The binder covers a mixed surface on the phosphohistidine phosphatase SixA from Paraglaciecola, where nonpolar side chains on helices and loops lie beside a cluster of charged ones. It is an 83-residue minibinder with two helices. Every structure and binding outcome here is computed, and none comes from an experiment.

Target sequence: MKFMKLIVMRHGEAEASNSSDKMRNLTADGRRQAKEAGKWLASRVLNNQAISLALVSPYVRAQQTFEGLSAGLKVKQKRDVVELIPSAKARAMHLILDGFLHENPMLETVILVSHMPLISFLMAELLENKQASLFDTASMAIIDYDINISSGVLSEFYHPCMQQFELK

Starting binder: RRRTRRMRRLLQRMDQKEFFKLLKKIENALDKIDKLEEKADDDDDDEEKIEKLRSDLTKDFEKKQAKLENKVLKKVFKRIFDP

A model of the two together, with the target as the first chain:
């Protein structure tokens, strides 16, 4: 059976919370993180091929992360998914993901852009070894996912460059 | 470049224990909320209250994780630049 490439990404660094958590913007560093992640994906993982489908939380910081990420790569389709908001349930998101994959078995690469703590629990759902992962802002887990058994193996984990923390 | 990679590795080692403690605490709290949801036989009002509890917990977790990340960055910066 064929593995597909599944990418789980935490949004970039965001401004401190205010009265509207949903509307919090990325910081300048957060936007830079998203761009750098996109460059890394394009060359390291995608070999300059397009992302088949992006599933993105409707929260502003996730949307802005996707915008920065996608500046340097092609995305064929984007869908906003409420099951990727911070308070969502990982099992529910796992079922929705499998629904997309079974309905569209030709999808080669899918990215999820979401939040902690949800994506740590989602990783446990998605991995054969059920291991939870630590996500810094804009970090990404790269999973070789088998749609027939609804699980996969962690191939690589991207950590943002530390150079982003030295800005004046 | 080598300094940046070493800094990242130090952050991973120094931070993981406290971070996993925080993650375990919220996992336990969310599990309790899920069990309350299973026992609720009721209507939309109970579902709305449960969702608010989940939302408040996840907002709190994000704040605590951000504080932990900043604290670790400050420690690593000091070790690299203050002999």
């Amino acid at each position: 059976m064929k593995f597909m490439k599944l990418i789980v990404m935490r949004h970039g660094e965001a401004e401190a919370s205010n009265s509207s958590d949903k509307m919090r913007n990325l910081t300048a560093d957060g936007r830079r993180q998203a761009k750098e992640a996109g460059k890394w994906l394009a060359s390291r993982v995608l070999n300059n091929q397009a992302i088949s489908l992006a599933l993105v939380s409707p929260y502003v910081r996730a949307q802005q992360t996707f915008e920065g990420l996608s500046a340097g790569l092609k995305v064929k389709q984007k869908r906003d998914v409420v099951e990727l908001i911070p308070s969502a349930k990982a099992r529910a998101m796992h079922l929705i993901l499998d629904g997309f994959l079974h309905e569209n078995p030709m999808l080669e690469t899918v990215i999820l852009v979401s939040h902690m703590p949800l994506i740590s629990f989602l990783m446990a759902e998605l991995l054969e070894n059920k291991q939870a992962s630590l996500f810094d802002t804009a970090s990404m887990a790269i999973i070789d996912y088998d749609i027939n058994i609804s699980s996969g193996v962690l191939s690589e984990f991207y950590h943002p460059c530390m150079q982003q923390f030295e800005l004046k | 470049r080598r300094r940046t990679r070493r800094m990242r590795r130090l952050l991973q080692r120094m931070d993981q224990k406290e971070f996993f403690k925080l993650l375990k605490k919220i996992e336990n709290a969310l599990d309790k909320i899920d069990k309350l949801e299973e026992k609720a036989d009721d209507d939309d009002d109970d579902e709305e209250k449960i969702e608010k509890l989940r939302s408040d917990l996840t907002k709190d977790f994000e704040k605590k994780q951000a504080k932990l990340e900043n604290k670790v960055l400050k420690k690593v910066f000091k070790r690299i630049f203050d002999p």

Changes are always made to the binder, and each round is compared with the running best.

Round 1 makes T4E in helix 1, where T4 has no stable contact with the target. The variant is predicted to bind more tightly and becomes the running best. E4 makes no lasting contact either, though binder R54 gains a hydrogen bond to the backbone of target A88. Any benefit is probably indirect.

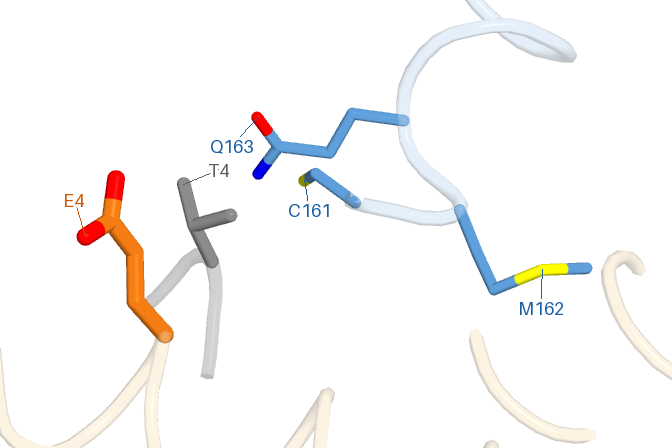
T4E near target C161, M162 and Q163, with the old side chain gray, the new one orange and target residues blue. Only one of the repeated predictions is pictured each time, with dashes for its possible hydrogen bonds; some don't hold up in repeat predictions, and the text doesn't count them.

Round 2 pairs L11Y and Q12K in helix 1. L11 has no consistent partner, and Q12 grazes target H159. Predicted binding is essentially unchanged, so neither is kept. Y11 only brushes target D136 and K12 still grazes H159, apparently too lightly to matter.

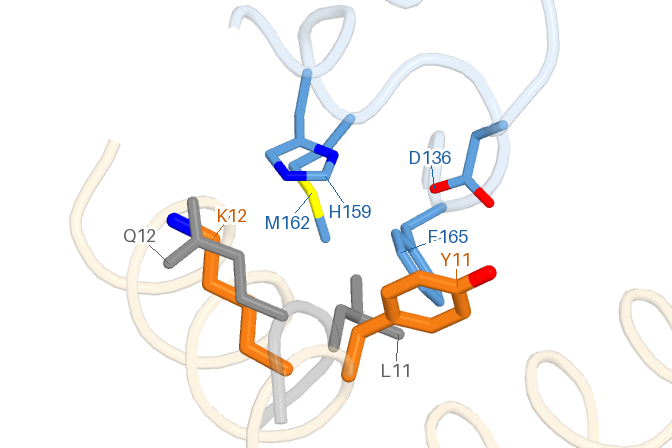
L11Y and Q12K with target D136, H159, M162 and F165.

Round 3 brings F19V and F20L to helix 1, replacing rings that rest on target L134 and A132, respectively. The result is a predicted loss. The binder shifts, with V19 still against L134 and L20 just reaching it. The smaller pair may cover this loop less well.

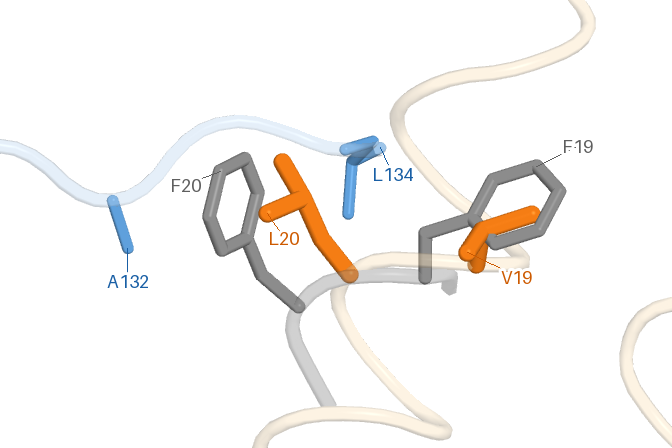
F19V and F20L beside target A132 and L134.

Round 4 combines L23Y and E62L. In helix 1, L23 lies against target S120 and F121; in helix 2, E62 forms salt bridges with target R24 and R61, close to the like-charged D21. By the model, the variant is far less likely to bind, and it has no reliable placement. Leucine cannot pair with the arginines, and tyrosine may crowd its site, so either could be responsible.

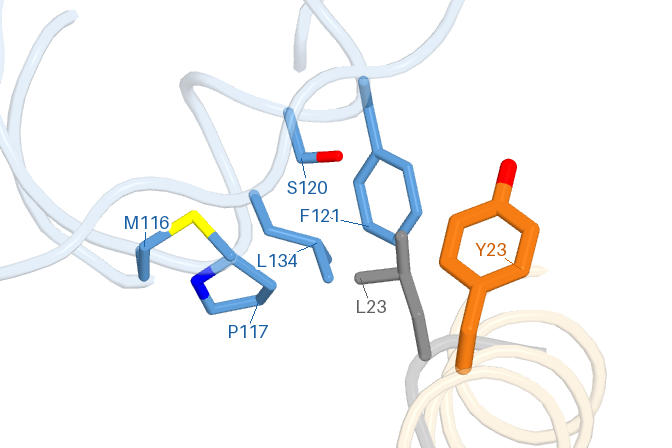
L23Y laid onto the earlier pose, with target M116, P117, S120, F121 and L134.

Round 5 makes D34S in helix 1 and E69A in helix 2. D34 skims target K89, while E69 forms a salt bridge with target R10 near the acidic D136. A large predicted loss follows, with no dependable pose. Giving up the R10 pairing for a side chain too short to pack in its place may contribute, but D34S cannot be ruled out.

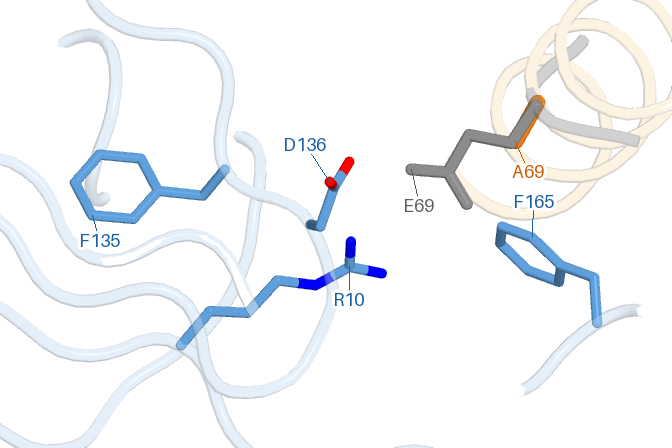
E69A laid onto the earlier pose, with target R10, F135, D136 and F165.

Round 6 tries Q65F alone in helix 2, where Q65 hydrogen-bonds to the backbone of target F135. This variant is predicted to bind much more weakly, and its position on the target is uncertain. Phenylalanine cannot make that bond, and with these neighbors its ring seems unable to compensate.

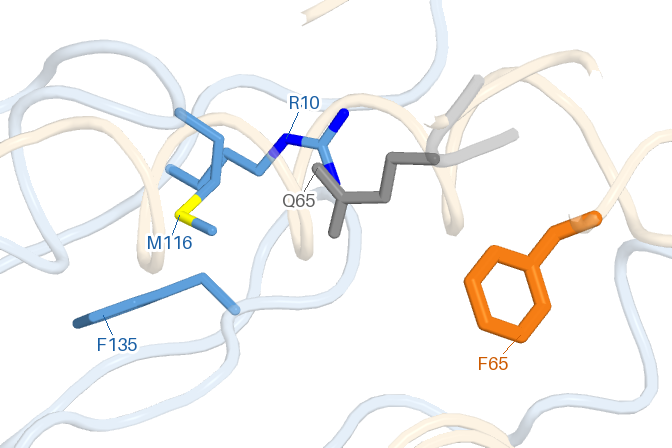
Q65F laid onto the earlier pose, with target R10, M116 and F135.

Round 7 joins R8I and F19L in helix 1 with K59Q in helix 2. R8 has no stable partner at this point, F19 sits on target L134, and K59 sits on target D21. The model makes this design more likely to bind, and it becomes the running best. I8 now meets target F165, while L19 and Q59 keep the old contacts. The added nonpolar packing is a plausible cause, though the three changes are not tested apart.

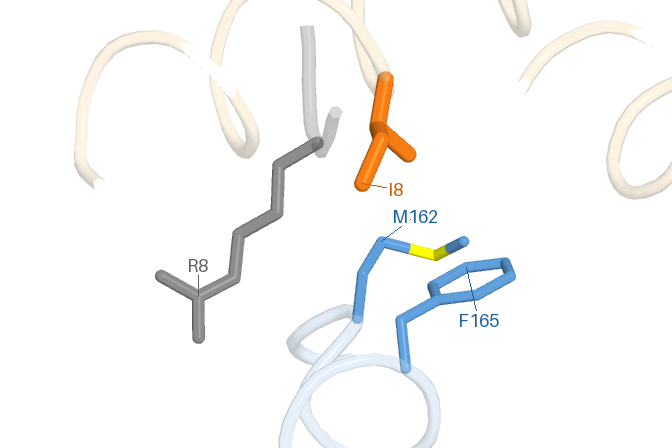
R8I with target M162 and F165, the old binder laid onto the new pose.

Round 8 makes R54L and F77M in helix 2. R54 hydrogen-bonds to the backbone of target S87 and A88 and leans on K89; F77 has no regular contact. Binding is predicted to be much weaker. The binder sits in a different pose, L54 merely brushing target D21 and M77 finding no partner. Leucine has no side-chain hydrogen-bond donor, which may release the binder from that loop.

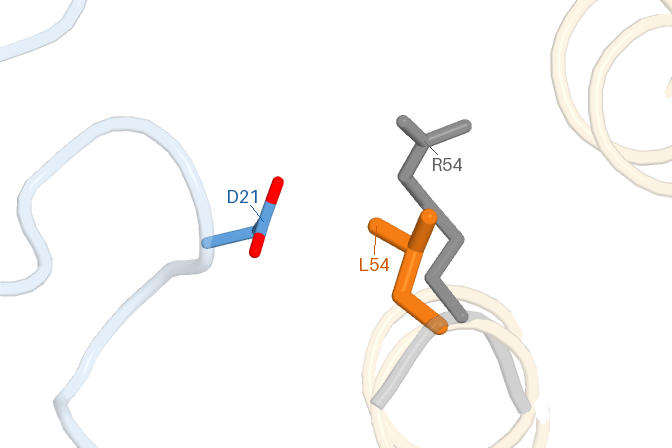
R54L with target D21, the old binder laid onto the new pose.

Round 9 introduces Q12I and L30Y in helix 1, where Q12 grazes target M162 and L30 rests on target F121. The variant is less likely to bind, by the model. I12 has no steady partner, and Y30 lies on target P86, S87 and P117 in a shifted pose. Binder F20 gains target A132, and binder D31 and D34 take over target K89 from E37, but binder E51 and R54 lose their hydrogen bonds to target S87. The larger ring may displace helix 2.

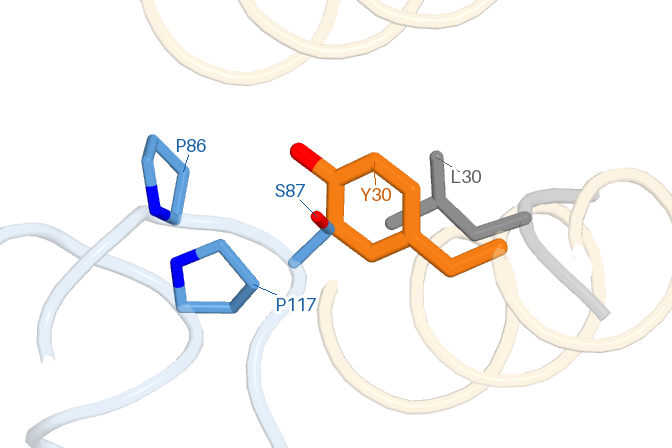
L30Y with target P86, S87 and P117, the old binder laid onto the new pose.

Round 10 tests R3L at the start of helix 1, where R3 has no lasting target contact. Predicted binding stays level, and the running best stands. L3 also stays clear of the target, which probably explains the indifference.

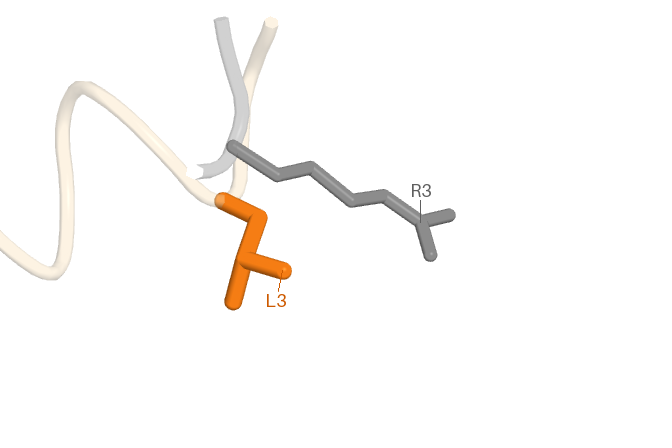
R3L, with no target residue close enough to draw.

Round 11 combines L19A in helix 1 with Q59D and E69L in helix 2. L19 contacts target L134, Q59 contacts target D21, and E69 pairs with target R10 near D136. The predicted loss is large, and no trustworthy pose emerges. Alanine offers little packing, aspartate may repel D21, and leucine gives up the salt bridge; their shares cannot be separated.

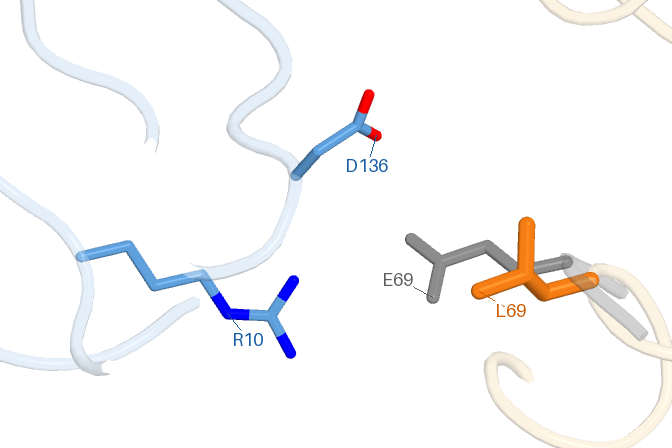
E69L laid onto the earlier pose, with target R10 and D136.

Round 12 makes Q12R and D34V in helix 1 and L73I in helix 2. Q12 and D34 lightly touch target M162 and K89, respectively, and L73 rests on target F165. By the model, binding becomes far less likely. In a different pose, R12 packs against target F157 and hydrogen-bonds to its backbone, V34 skims target S87, and I73 loses contact. The new bond apparently cannot make up for the rearrangement.

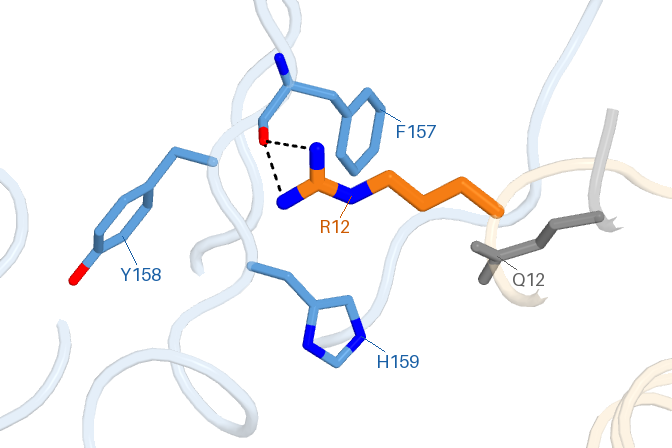
Q12R with target F157, Y158 and H159, the old binder laid onto the new pose.

Round 13 pairs D15G and A29K in helix 1, at positions with no stable target contact. The outcome is a predicted gain, and both are carried forward. Neither new residue engages the target, so the contacts do not explain it.

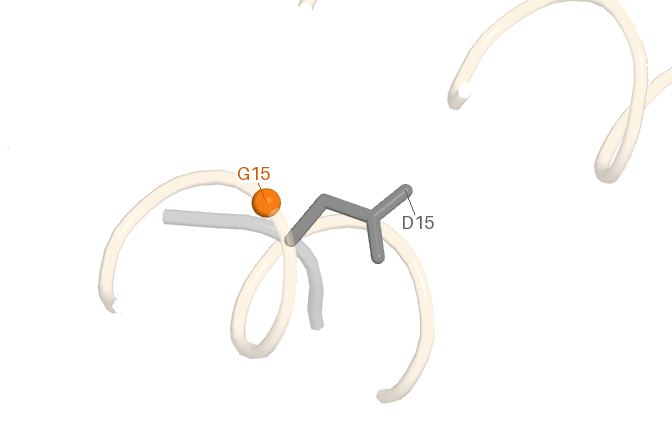
D15G, with no target residue close enough to draw.

Round 14 makes L30F in helix 1 and R54K in helix 2. L30 now only grazes target F121, while R54 holds the backbone of target S87 and A88 and leans on K89. The design is predicted to bind far more weakly. The pose shifts, putting F30 on target S87 and P117 and K54 on S87 without the backbone bonds. Binder D34 replaces E37 at target K89, and binder E51 and T58 lose target S87 and P117, respectively. As in round 9, a ring at position 30 may intrude, and lysine may be a poor substitute for arginine's broad hydrogen-bonding group.

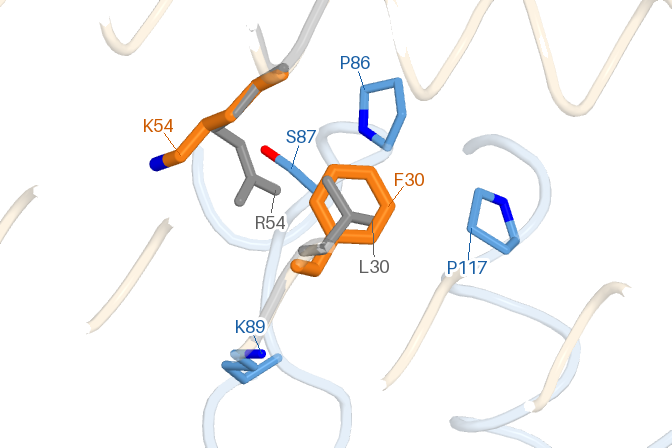
R54K and L30F with target P86, S87, K89 and P117, the old binder laid onto the new pose.

Round 15 combines Q65F and E69M in helix 2. Q65 hydrogen-bonds to the backbone of target F135, and E69 lies near the like-charged target D136, no longer paired with R10. Tighter binding is predicted, and both changes are kept. F65 nestles against target M116, L134 and F135, and M69 against L134 and D136. As the pose shifts, binder I8 gains target F157 and H159, and binder R5 nears the like-charged target R44. Binder Q16 and F20 leave target L134, and binder L23 leaves target P117. Methionine may relieve repulsion and help seat the ring that gave a predicted loss in round 6, although the changes kept since then could also matter.

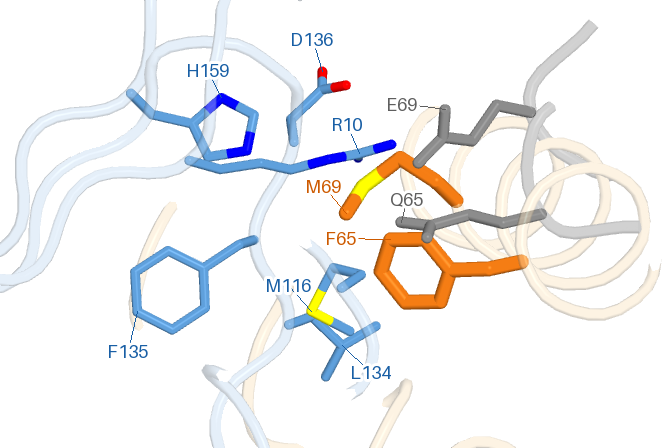
Q65F and E69M with target R10, M116, L134, F135, D136 and H159.

This design is the overall best, with a confidently modelled interface and a large predicted gain over the start. It carries T4E, R8I, D15G, F19L, A29K, K59Q, Q65F and E69M.

Final binder: RRRERRMIRLLQRMGQKELFKLLKKIENKLDKIDKLEEKADDDDDDEEKIEKLRSDLTQDFEKKFAKLMNKVLKKVFKRIFDP

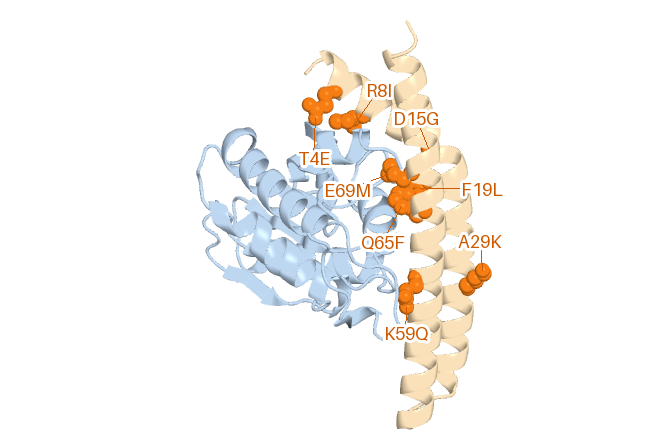
The final complex, with the target pale blue, the binder pale orange and the changed side chains as orange spheres.

The predictions favor broad nonpolar cover of this target. Binder L19, F65, L68 and M69 gather around target L134, while binder L23, I26 and F61 cover target M116, P117, S120 and F121. Binder M7, I8, L11 and F77 extend the cover toward target F157, H159 and F165. The charged regions suit polar partners: an acid at binder 62 for target R10 and R24, acids at binder 31 and 34 for target K89, and glutamine at binder 59 by target S17 and D21. Arginine is the preferred residue at binder 54, beside target S87, although its backbone bonds are absent from the final pose.

The predictions argue against F65 while E69 remains. More tentatively, since these changes came in groups, they disfavor rings at binder positions 23 and 30, anything smaller than leucine at 19, an acid at 59, and removing the acid at 34 or 62.